# Reading a minibinder interface, side chain by side chain

A lone arginine supplies the only positive charge in a binding site otherwise made of acidic, neutral polar and hydrophobic residues. The site belongs to our target, a bacterial 3-hydroxyacyl-CoA dehydrogenase C-terminal domain-containing protein. What should a binder offer such a surface?

The target sequence is: MPQNKQMASLIETKLSAALFRECLALVEDGIASPEDIDTVVKNTIGRRLAVGGPFEIWEQIGWDLVQTIAGELFKEISNSEEPMDLLRNRVNSGQLGVETGSGFYEWSKEDIVEIRQRFDGSGTEDSIGGVHQ

The starting minibinder, 93 residues long, is: SRLRELFVKEDAVKIAHLMLGGISKEEIADIAADVYDEGPNSFKEASDRVRARLTRVVKERGIKASPKALRLIAAGLVLQLLIVDERERRRRQ

Folding the sequences together gives this model.
Amino acid sequence: MPQNKQMASLIETKLSAALFRECLALVEDGIASPEDIDTVVKNTIGRRLAVGGPFEIWEQIGWDLVQTIAGELFKEISNSEEPMDLLRNRVNSGQLGVETGSGFYEWSKEDIVEIRQRFDGSGTEDSIGGVHQ
Amino acid sequence: SRLRELFVKEDAVKIAHLMLGGISKEEIADIAADVYDEGPNSFKEASDRVRARLTRVVKERGIKASPKALRLIAAGLVLQLLIVDERERRRRQ
């Protein structure tokens, strides 16, 4: 049982890091803004993952098609081993997010109240959530 | 067609519209569906043809989009079409 909790924590950590790295790469490469990424995730993959696991989703798509897509797209995703300069620059300039009032977003008091309420009912309070600006 | 009607509502079209402001969802769906109807021999060929058509439209309209963004958008559109088409074939069986 302790091994199952350690394995679940490791899986969550690795998957969260992979997602975070790719989100940063999309911003750094100029493909999408943080707001665009949050919107896409919330309305597409995030919505699907709330009701089905990734393997269930891939089973529905079919592994032959998934293999073809992976062969084209894996070379387009980041394998960076270091945090990007865009993150380092934000931290160095004191743009730490909600606690400082700015980060990749600007945070009004109303924005902070709204996002706090949204996450209080989800059990994901330590997740980064977007304020639309 | 029924495939196009279903496809225009899909997330890949909404994402393309968001990222390529100035091209409507209907236009995006038409571009991708027209390429798909041409019967390209592979996912890569379909994706390249969609990307090429999107590139022409963004150039014509002065829309800013990187080549990498256009590649990923085109791939996503073709992927979504393949999924919708397969789903419809399974329903008819």
């Amino acid at each position: 049982m302790p091994q199952n909790k350690q394995m679940a924590s490791l899986i969550e950590t690795k998957l969260s890091a992979a997602l975070f790295r790719e989100c940063l790469a999309l911003v750094e490469d100029g493909i999408a803004s943080p707001e665009d990424i949050d919107t896409v995730v919330k309305n597409t993959i995030g919505r699907r993952l709330a009701v089905g696991g990734p393997f269930e989703i891939w089973e529905q798509i079919g592994w032959d098609l998934v293999q073809t897509i992976a062969g084209e797209l894996f070379k387009e995703i980041s394998n960076s081993e270091e945090p990007m300069d865009l993150l380092r620059n934000r931290v160095n300039s004191g743009q730490l997010g909600v606690e400082t009032g700015s980060g990749f977003y600007e945070w009004s008091k109303e924005d902070i109240v709204e996002i706090r309420q949204r996450f209080d009912g989800s059990g994901t309070e330590d997740s980064i959530g977007g304020v639309h600006q | 067609s029924r495939l196009r009607e279903l496809f225009v509502k899909e997330d890949a079209v909404k994402i393309a519209h968001l990222m390529l402001g100035g091209i409507s969802k209907e236009e995006i769906a038409d571009i991708a569906a027209d390429v798909y109807d041409e019967g390209p021999n592979s996912f890569k060929e379909a994706s390249d043809r969609v990307r090429a058509r999107l590139t022409r439209v963004v150039k014509e309209r002065g829309i800013k989009a990187s080549p990498k963004a256009l590649r990923l958008i085109a791939a996503g559109l073709v992927l979504q079409l393949l999924i919708v088409d397969e789903r419809e074939r399974r329903r008819r069986q």

Nothing here is measured in the laboratory: both the structures and the effects on binding are computed predictions.

At the start, binder D11 on helix 2 forms a salt bridge with that arginine, target R48. Binder helix 5 supplies much of the remaining interface, with help from helix 4. Each round makes one or more replacements in the best binder so far, the incumbent, and compares the result with it.

## 1. K44R

Does K44R weaken binding? No, predicted binding looks unaffected. The lysine, on binder helix 4, only grazes target E72, and the arginine finds no lasting partner. Keeping the charge at so marginal a position seems to matter little, and the starting design remains the incumbent.

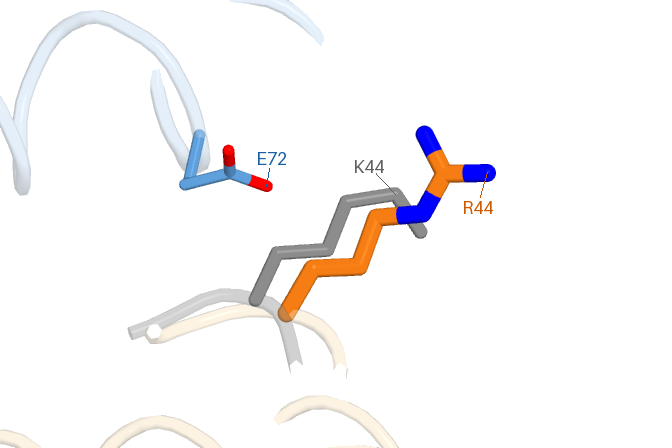
Binder K44R near target E72, with the old side chain gray, the new one orange and the target's residues blue. The close-ups each come from a single predicted structure, whose polar contacts are dashed; only those that persist from model to model count as bonds in the text.

## 2. S42T and E86R

How do S42T and E86R alter the way the binder recognises the target? Predicted recognition improves. Binder position 42, in a loop, makes no steady contact as serine or threonine. On helix 5, E86 also lacks a partner, but R86 forms a salt bridge with target D64, hydrogen-bonds to the backbone of target I61 and rests against target L65.

Trading a negative charge for a positive one near an aspartate is the likely explanation, although neither replacement is tested alone. Both are carried forward.

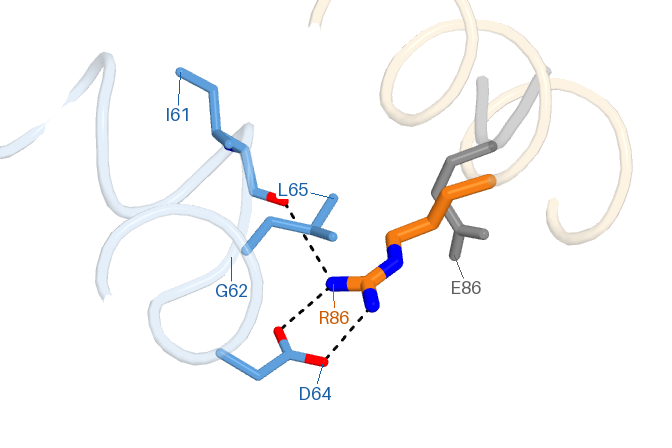
Binder E86R with target I61, G62, D64 and L65.

## 3. F43S and K44S

Do F43S and K44S together bring a gain of affinity? No, predicted affinity is about the same. Binder F43 lies against target T68, I69 and E72, whereas S43 makes a hydrogen bond to E72. Binder K44 leans on E72 in this incumbent, and S44 scarcely reaches it.

Elsewhere, binder L79 picks up target L73. The new interactions may offset the lost packing, but the incumbent stays.

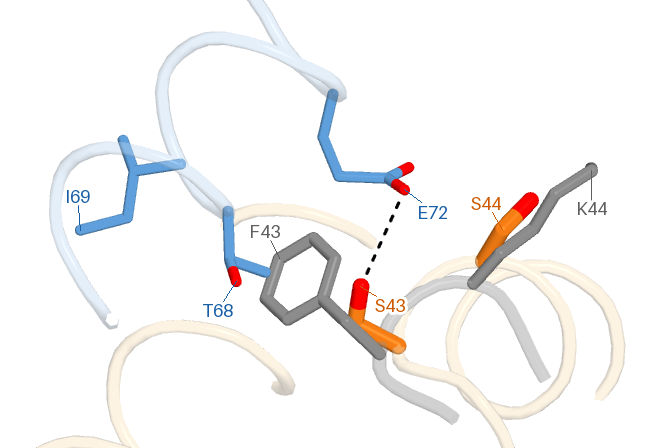
Binder F43S and K44S with target T68, I69 and E72.

## 4. K44Y

Does K44Y weaken binding? Yes, it is predicted to. Tyrosine sits against target E72 just as lysine does, so the contacts alone do not explain the loss. A bulky, uncharged group may be a poorer neighbour for that glutamate. The binder keeps K44.

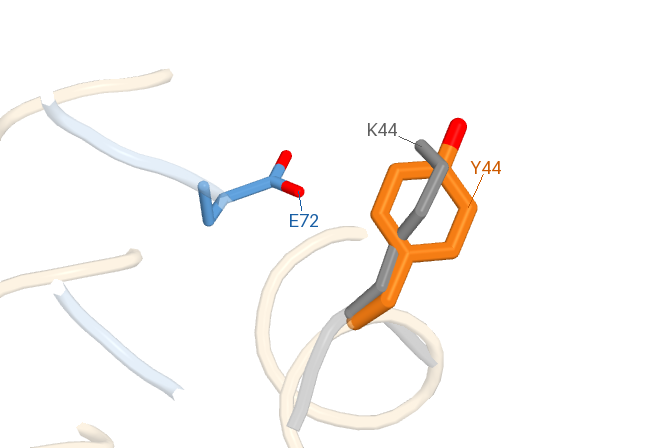
Binder K44Y beside target E72.

## 5. L18R

What does L18R do to recognition of the target? Computed recognition improves. The leucine, on binder helix 2, only brushes target T39 and V40. Arginine lies along target D36 and T39 and forms a salt bridge with D36.

Because this replacement comes alone, we can credit it. Arginine's long stem offers packing surface and its tip complements the acid, which probably suits this polar patch better than leucine's hydrocarbon does. R18 joins the incumbent.

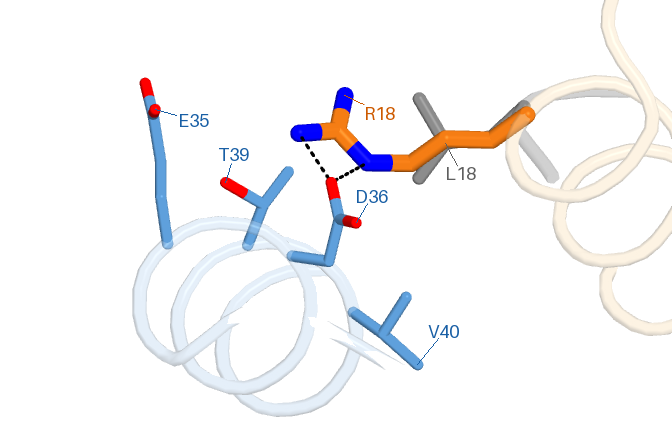
Binder L18R with target E35, D36, T39 and V40.

## 6. K44L

Is K44L a gain-of-affinity replacement? No, it reduces predicted affinity. Leucine retains the contact with target E72, so again no lost contact accounts for the result.

Could it be just the missing charge? Serine also lacks one and is tolerated, at least alongside F43S. A more cautious inference is that large hydrophobic side chains suit binder position 44 poorly. Lysine stays.

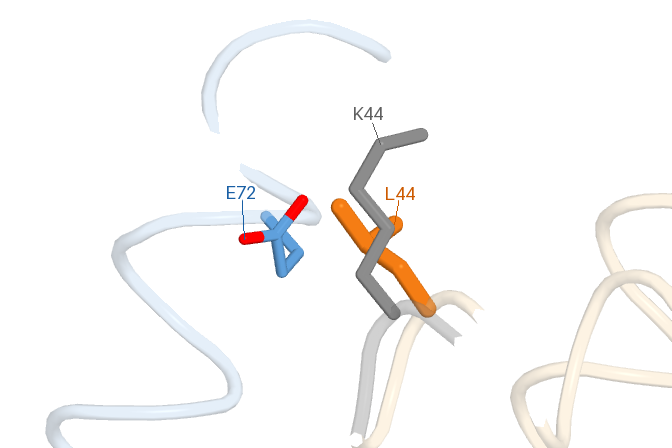
Binder K44L beside target E72.

## 7. F43H and L79V

Do F43H and L79V weaken binding? Yes, in the prediction they do. At binder position 43, histidine keeps phenylalanine's contacts with target T68 and E72 but loses I69. On binder helix 5, V79 still meets target I69 as the leucine does, and elsewhere binder M19 gains target I31.

A smaller, more polar ring may cover the target's isoleucine less well, but we cannot separate the two replacements. Neither is kept.

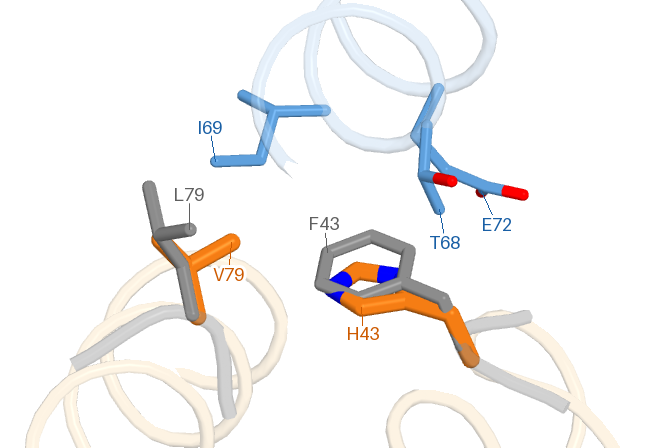
Binder F43H and L79V with target T68, I69 and E72.

## 8. A75L

How does A75L alter recognition? In the model it is essentially unchanged. The alanine, on binder helix 5, hardly reaches target L73, while leucine settles against both E72 and L73. Binder R71 also adds packing with target E76.

More contact, then, need not make a better design. The incumbent retains A75.

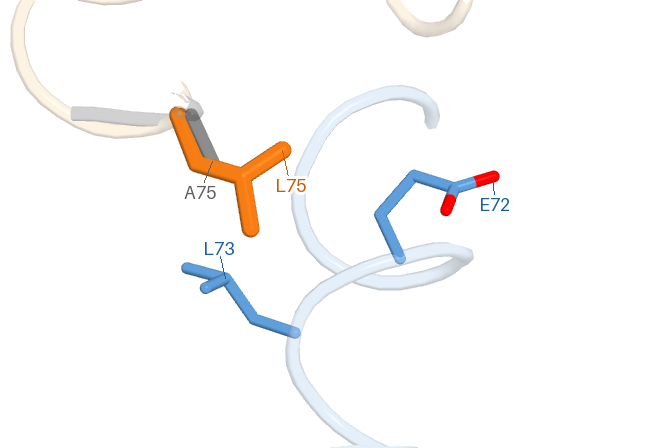
Binder A75L with target E72 and L73.

## 9. K68E

Does K68E raise affinity? No, it lowers predicted affinity. Binder K68, on helix 5, forms a salt bridge with target D29, touches target I31 and donates a hydrogen bond to the backbone of target E76.

Glutamate preserves the I31 contact, loses the polar interactions and puts a negative charge close to D29 and E76. Attraction has probably turned into repulsion, and the incumbent keeps its lysine.

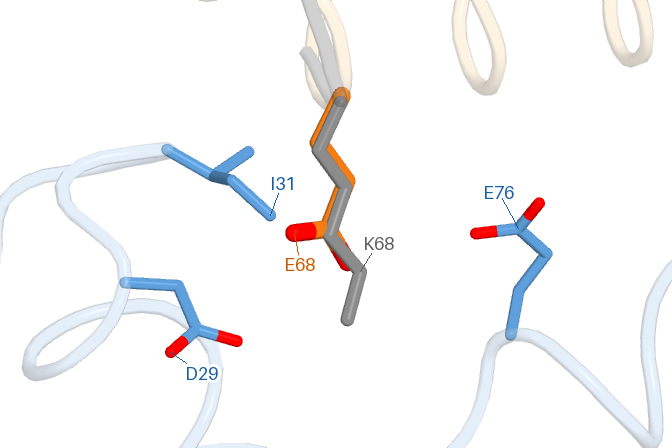
Binder K68E with target D29, I31 and E76.

## 10. I15V and L82A

Do I15V and L82A weaken binding? No, computed binding looks much the same. On binder helix 2, I15 touches target V40 and T44, and the shorter valine keeps only V40. On helix 5, position 82 meets target L65 as either leucine or alanine.

These hydrophobic contacts appear to tolerate trimming, at least together. With no advantage to show, the pair is left behind.

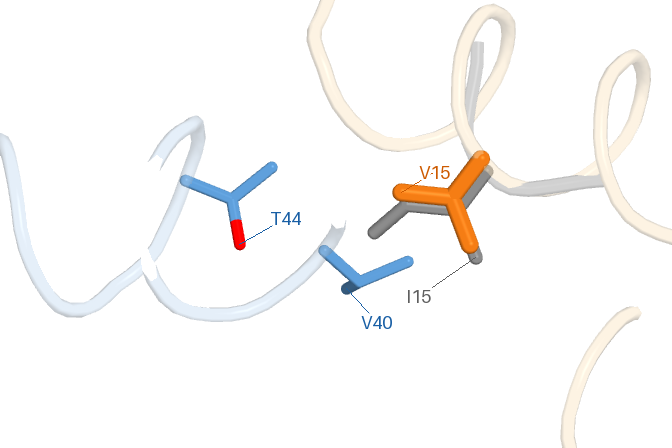
Binder I15V with target V40 and T44.

## 11. R18L and K68R

How do R18L and K68R change recognition? Predicted recognition worsens. Leucine at binder position 18 gives up the salt bridge to target D36 and merely skims D36, T39 and V40. Binder R68 keeps the lysine's contacts and adds a salt bridge to target E76, while binder M19 gains target I31.

Since round 5 favours arginine over leucine at position 18, that reversal is the likelier cause. The effect of K68R alone remains unknown, and the incumbent stands.

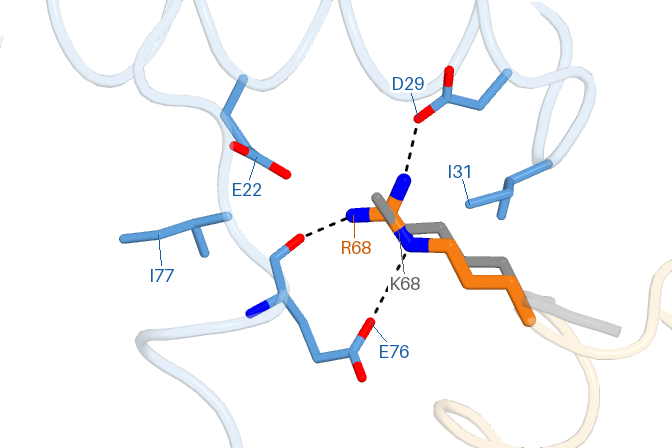
Binder K68R with target E22, D29, I31, E76 and I77.

## 12. L79A

Is L79A a gain-of-affinity replacement? Yes, predicted affinity improves. Both leucine and alanine at binder position 79 touch target I69, so the contacts offer no direct explanation.

One possibility is that space is tight here, and a methyl group lets helix 5 sit more comfortably against the target. A79 is carried forward.

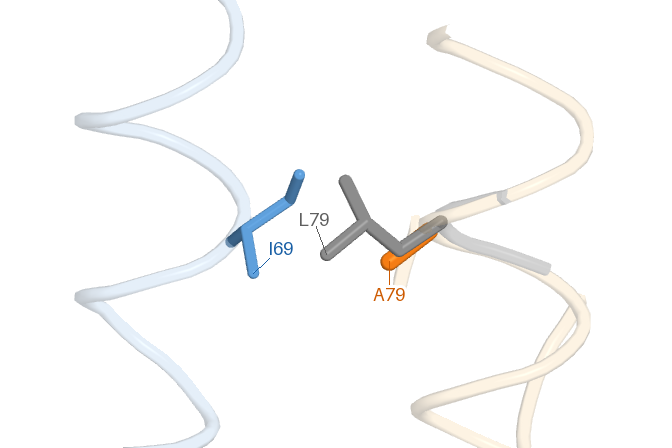
Binder L79A beside target I69.

## 13. R71K and A79L

Do R71K and A79L weaken binding? Yes, they are expected to. At binder position 71, lysine preserves arginine's salt bridge with target E76 and also lies against that residue. Binder L79 touches target I69 as the alanine does. Elsewhere, binder L72 loses target E76 and binder M19 gains target D36.

Undoing the previous round's replacement may be enough to explain the loss, so we cannot blame the lysine. R71 and A79 stay.

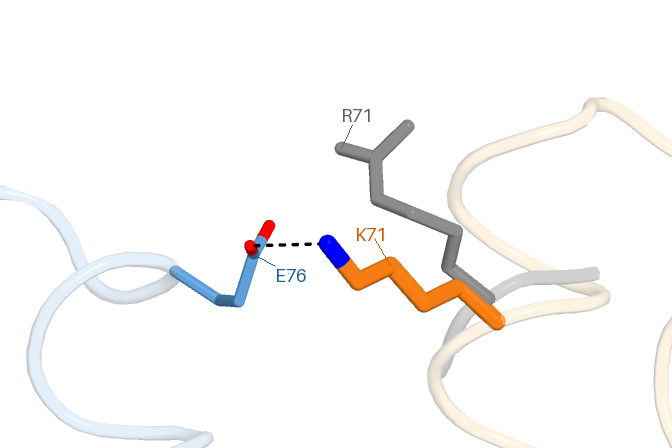
Binder R71K beside target E76.

## 14. R18P and A69G

What happens to recognition with R18P and A69G? It worsens in the prediction. Binder P18 has no stable contact, forfeiting arginine's packing with target D36 and T39 along with the salt bridge. Binder A69 rests on target I31, which glycine only just reaches.

Proline and glycine also tend to destabilise helices, and both positions are helical. Either replacement could be costly, and neither is retained.

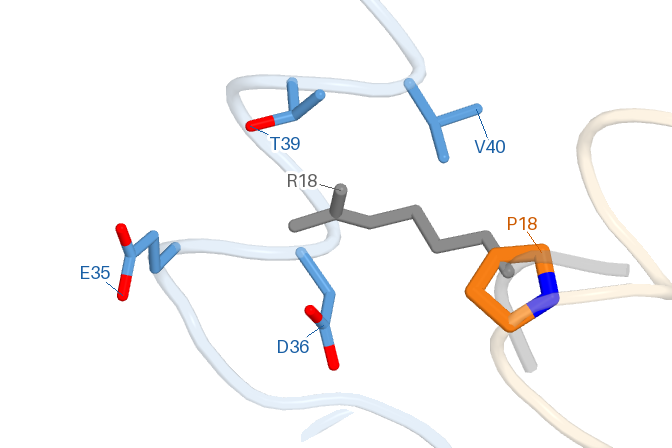
Binder R18P with target E35, D36, T39 and V40.

## 15. F43M and A75L

Do F43M and A75L bring a gain of affinity? Yes, computed affinity improves. Binder M43 keeps phenylalanine's partners, target T68, I69 and E72. Where binder A75 grazes target L73, leucine spans E72, L73 and E76. New packing also joins binder R71 to target E76, binder L72 to target I31 and binder I83 to target I69, while binder K44 leaves target E72.

Recall that A75L alone makes little difference in round 8. Flexible methionine may accommodate the leucine or help on its own, and the binder has also acquired A79 since then. The credit cannot be divided, and both replacements enter the incumbent.

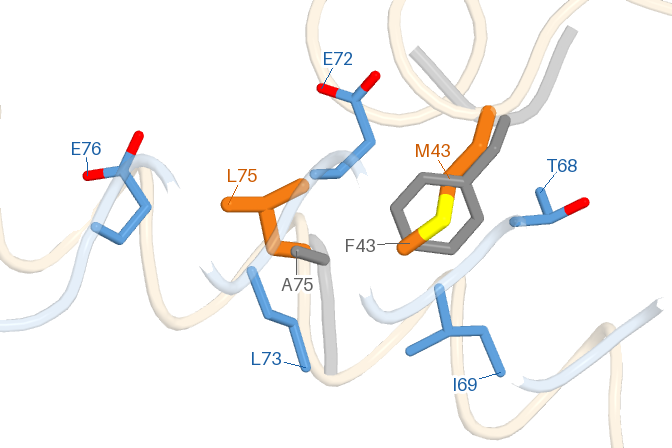
Binder F43M and A75L with target T68, I69, E72, L73 and E76.

## 16. R18H and A79F

Do R18H and A79F weaken binding? Yes, modelled binding is weaker. Binder H18 still touches target T39 but offers target D36 a hydrogen bond in place of a salt bridge. Binder F79 extends beyond target I69 to E72 and L73, and binder M19 gains target D36.

Meanwhile, binder M43 and L75 lose target E72, and binder R71 loses its packing with target E76. The large ring may displace its neighbours, and mostly neutral histidine may be a poor substitute for arginine. The incumbent holds.

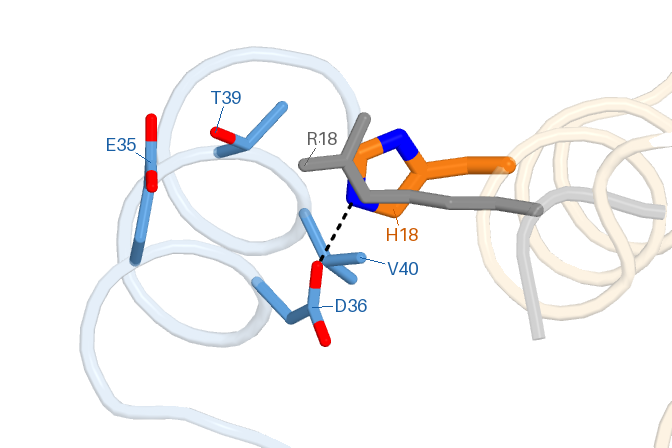
Binder R18H with target E35, D36, T39 and V40.

## 17. K25E and S66N

How do K25E and S66N alter recognition? Predicted recognition is about the same. Position 25, on binder helix 3, has no steady target contact with either charge. Binder S66, in a loop, has none either, whereas asparagine hydrogen-bonds to the backbone of target D29 and G30.

Such bonds may do little more than replace bonds to water. Neither replacement is carried forward.

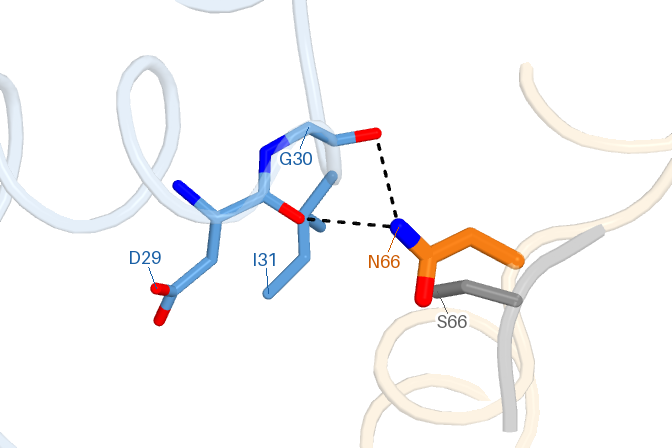
Binder S66N with target D29, G30 and I31.

## What does this target want from a binder?

The best design overall is the incumbent from round 15, which is predicted to be far better than the start. It carries L18R, S42T, F43M, A75L, L79A and E86R.

Its sequence is: SRLRELFVKEDAVKIAHRMLGGISKEEIADIAADVYDEGPNTMKEASDRVRARLTRVVKERGIKASPKALRLIALGLVAQLLIVDRRERRRRQ

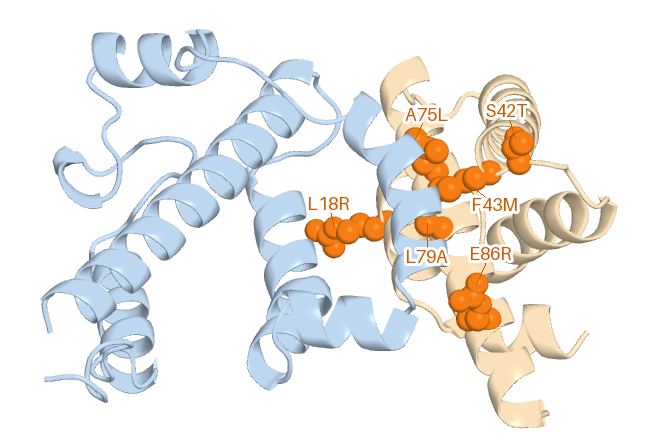
The whole final complex, with the target pale blue, the binder pale orange and the side chains that differ from the start as orange spheres.

The predictions favour positive side chains facing the target's acids. In the confidently modelled final interface, binder R18 pairs with target D36, binder K68 with target D29, binder R71 with target E76 and binder R86 with target D64. The evidence is cleanest at positions 18 and 68, where single replacements test it. Binder D11 answers the target's R48, and binder R90 hydrogen-bonds to the backbone of target Q60, though neither is varied.

Between these charges, the predictions favour hydrophobic side chains of suitable size. Binder M43 and L75, taken together, cover the target helix from T68 to E76, alongside a small alanine at binder position 79 and binder I83 against target I61 and I69. Binder A69 and L72 meet target I31. Binder I15 and L82 complete the packing and tolerate being shortened together.

The predictions argue against an acid at binder position 68, tyrosine or leucine at 44, and giving up arginine at 18. They also disfavour bulk at 79, and the proline and glycine pair within the contacting helices. Added contacts do not suffice on their own: the designs predicted to bind best match the target's charges and fit the space available.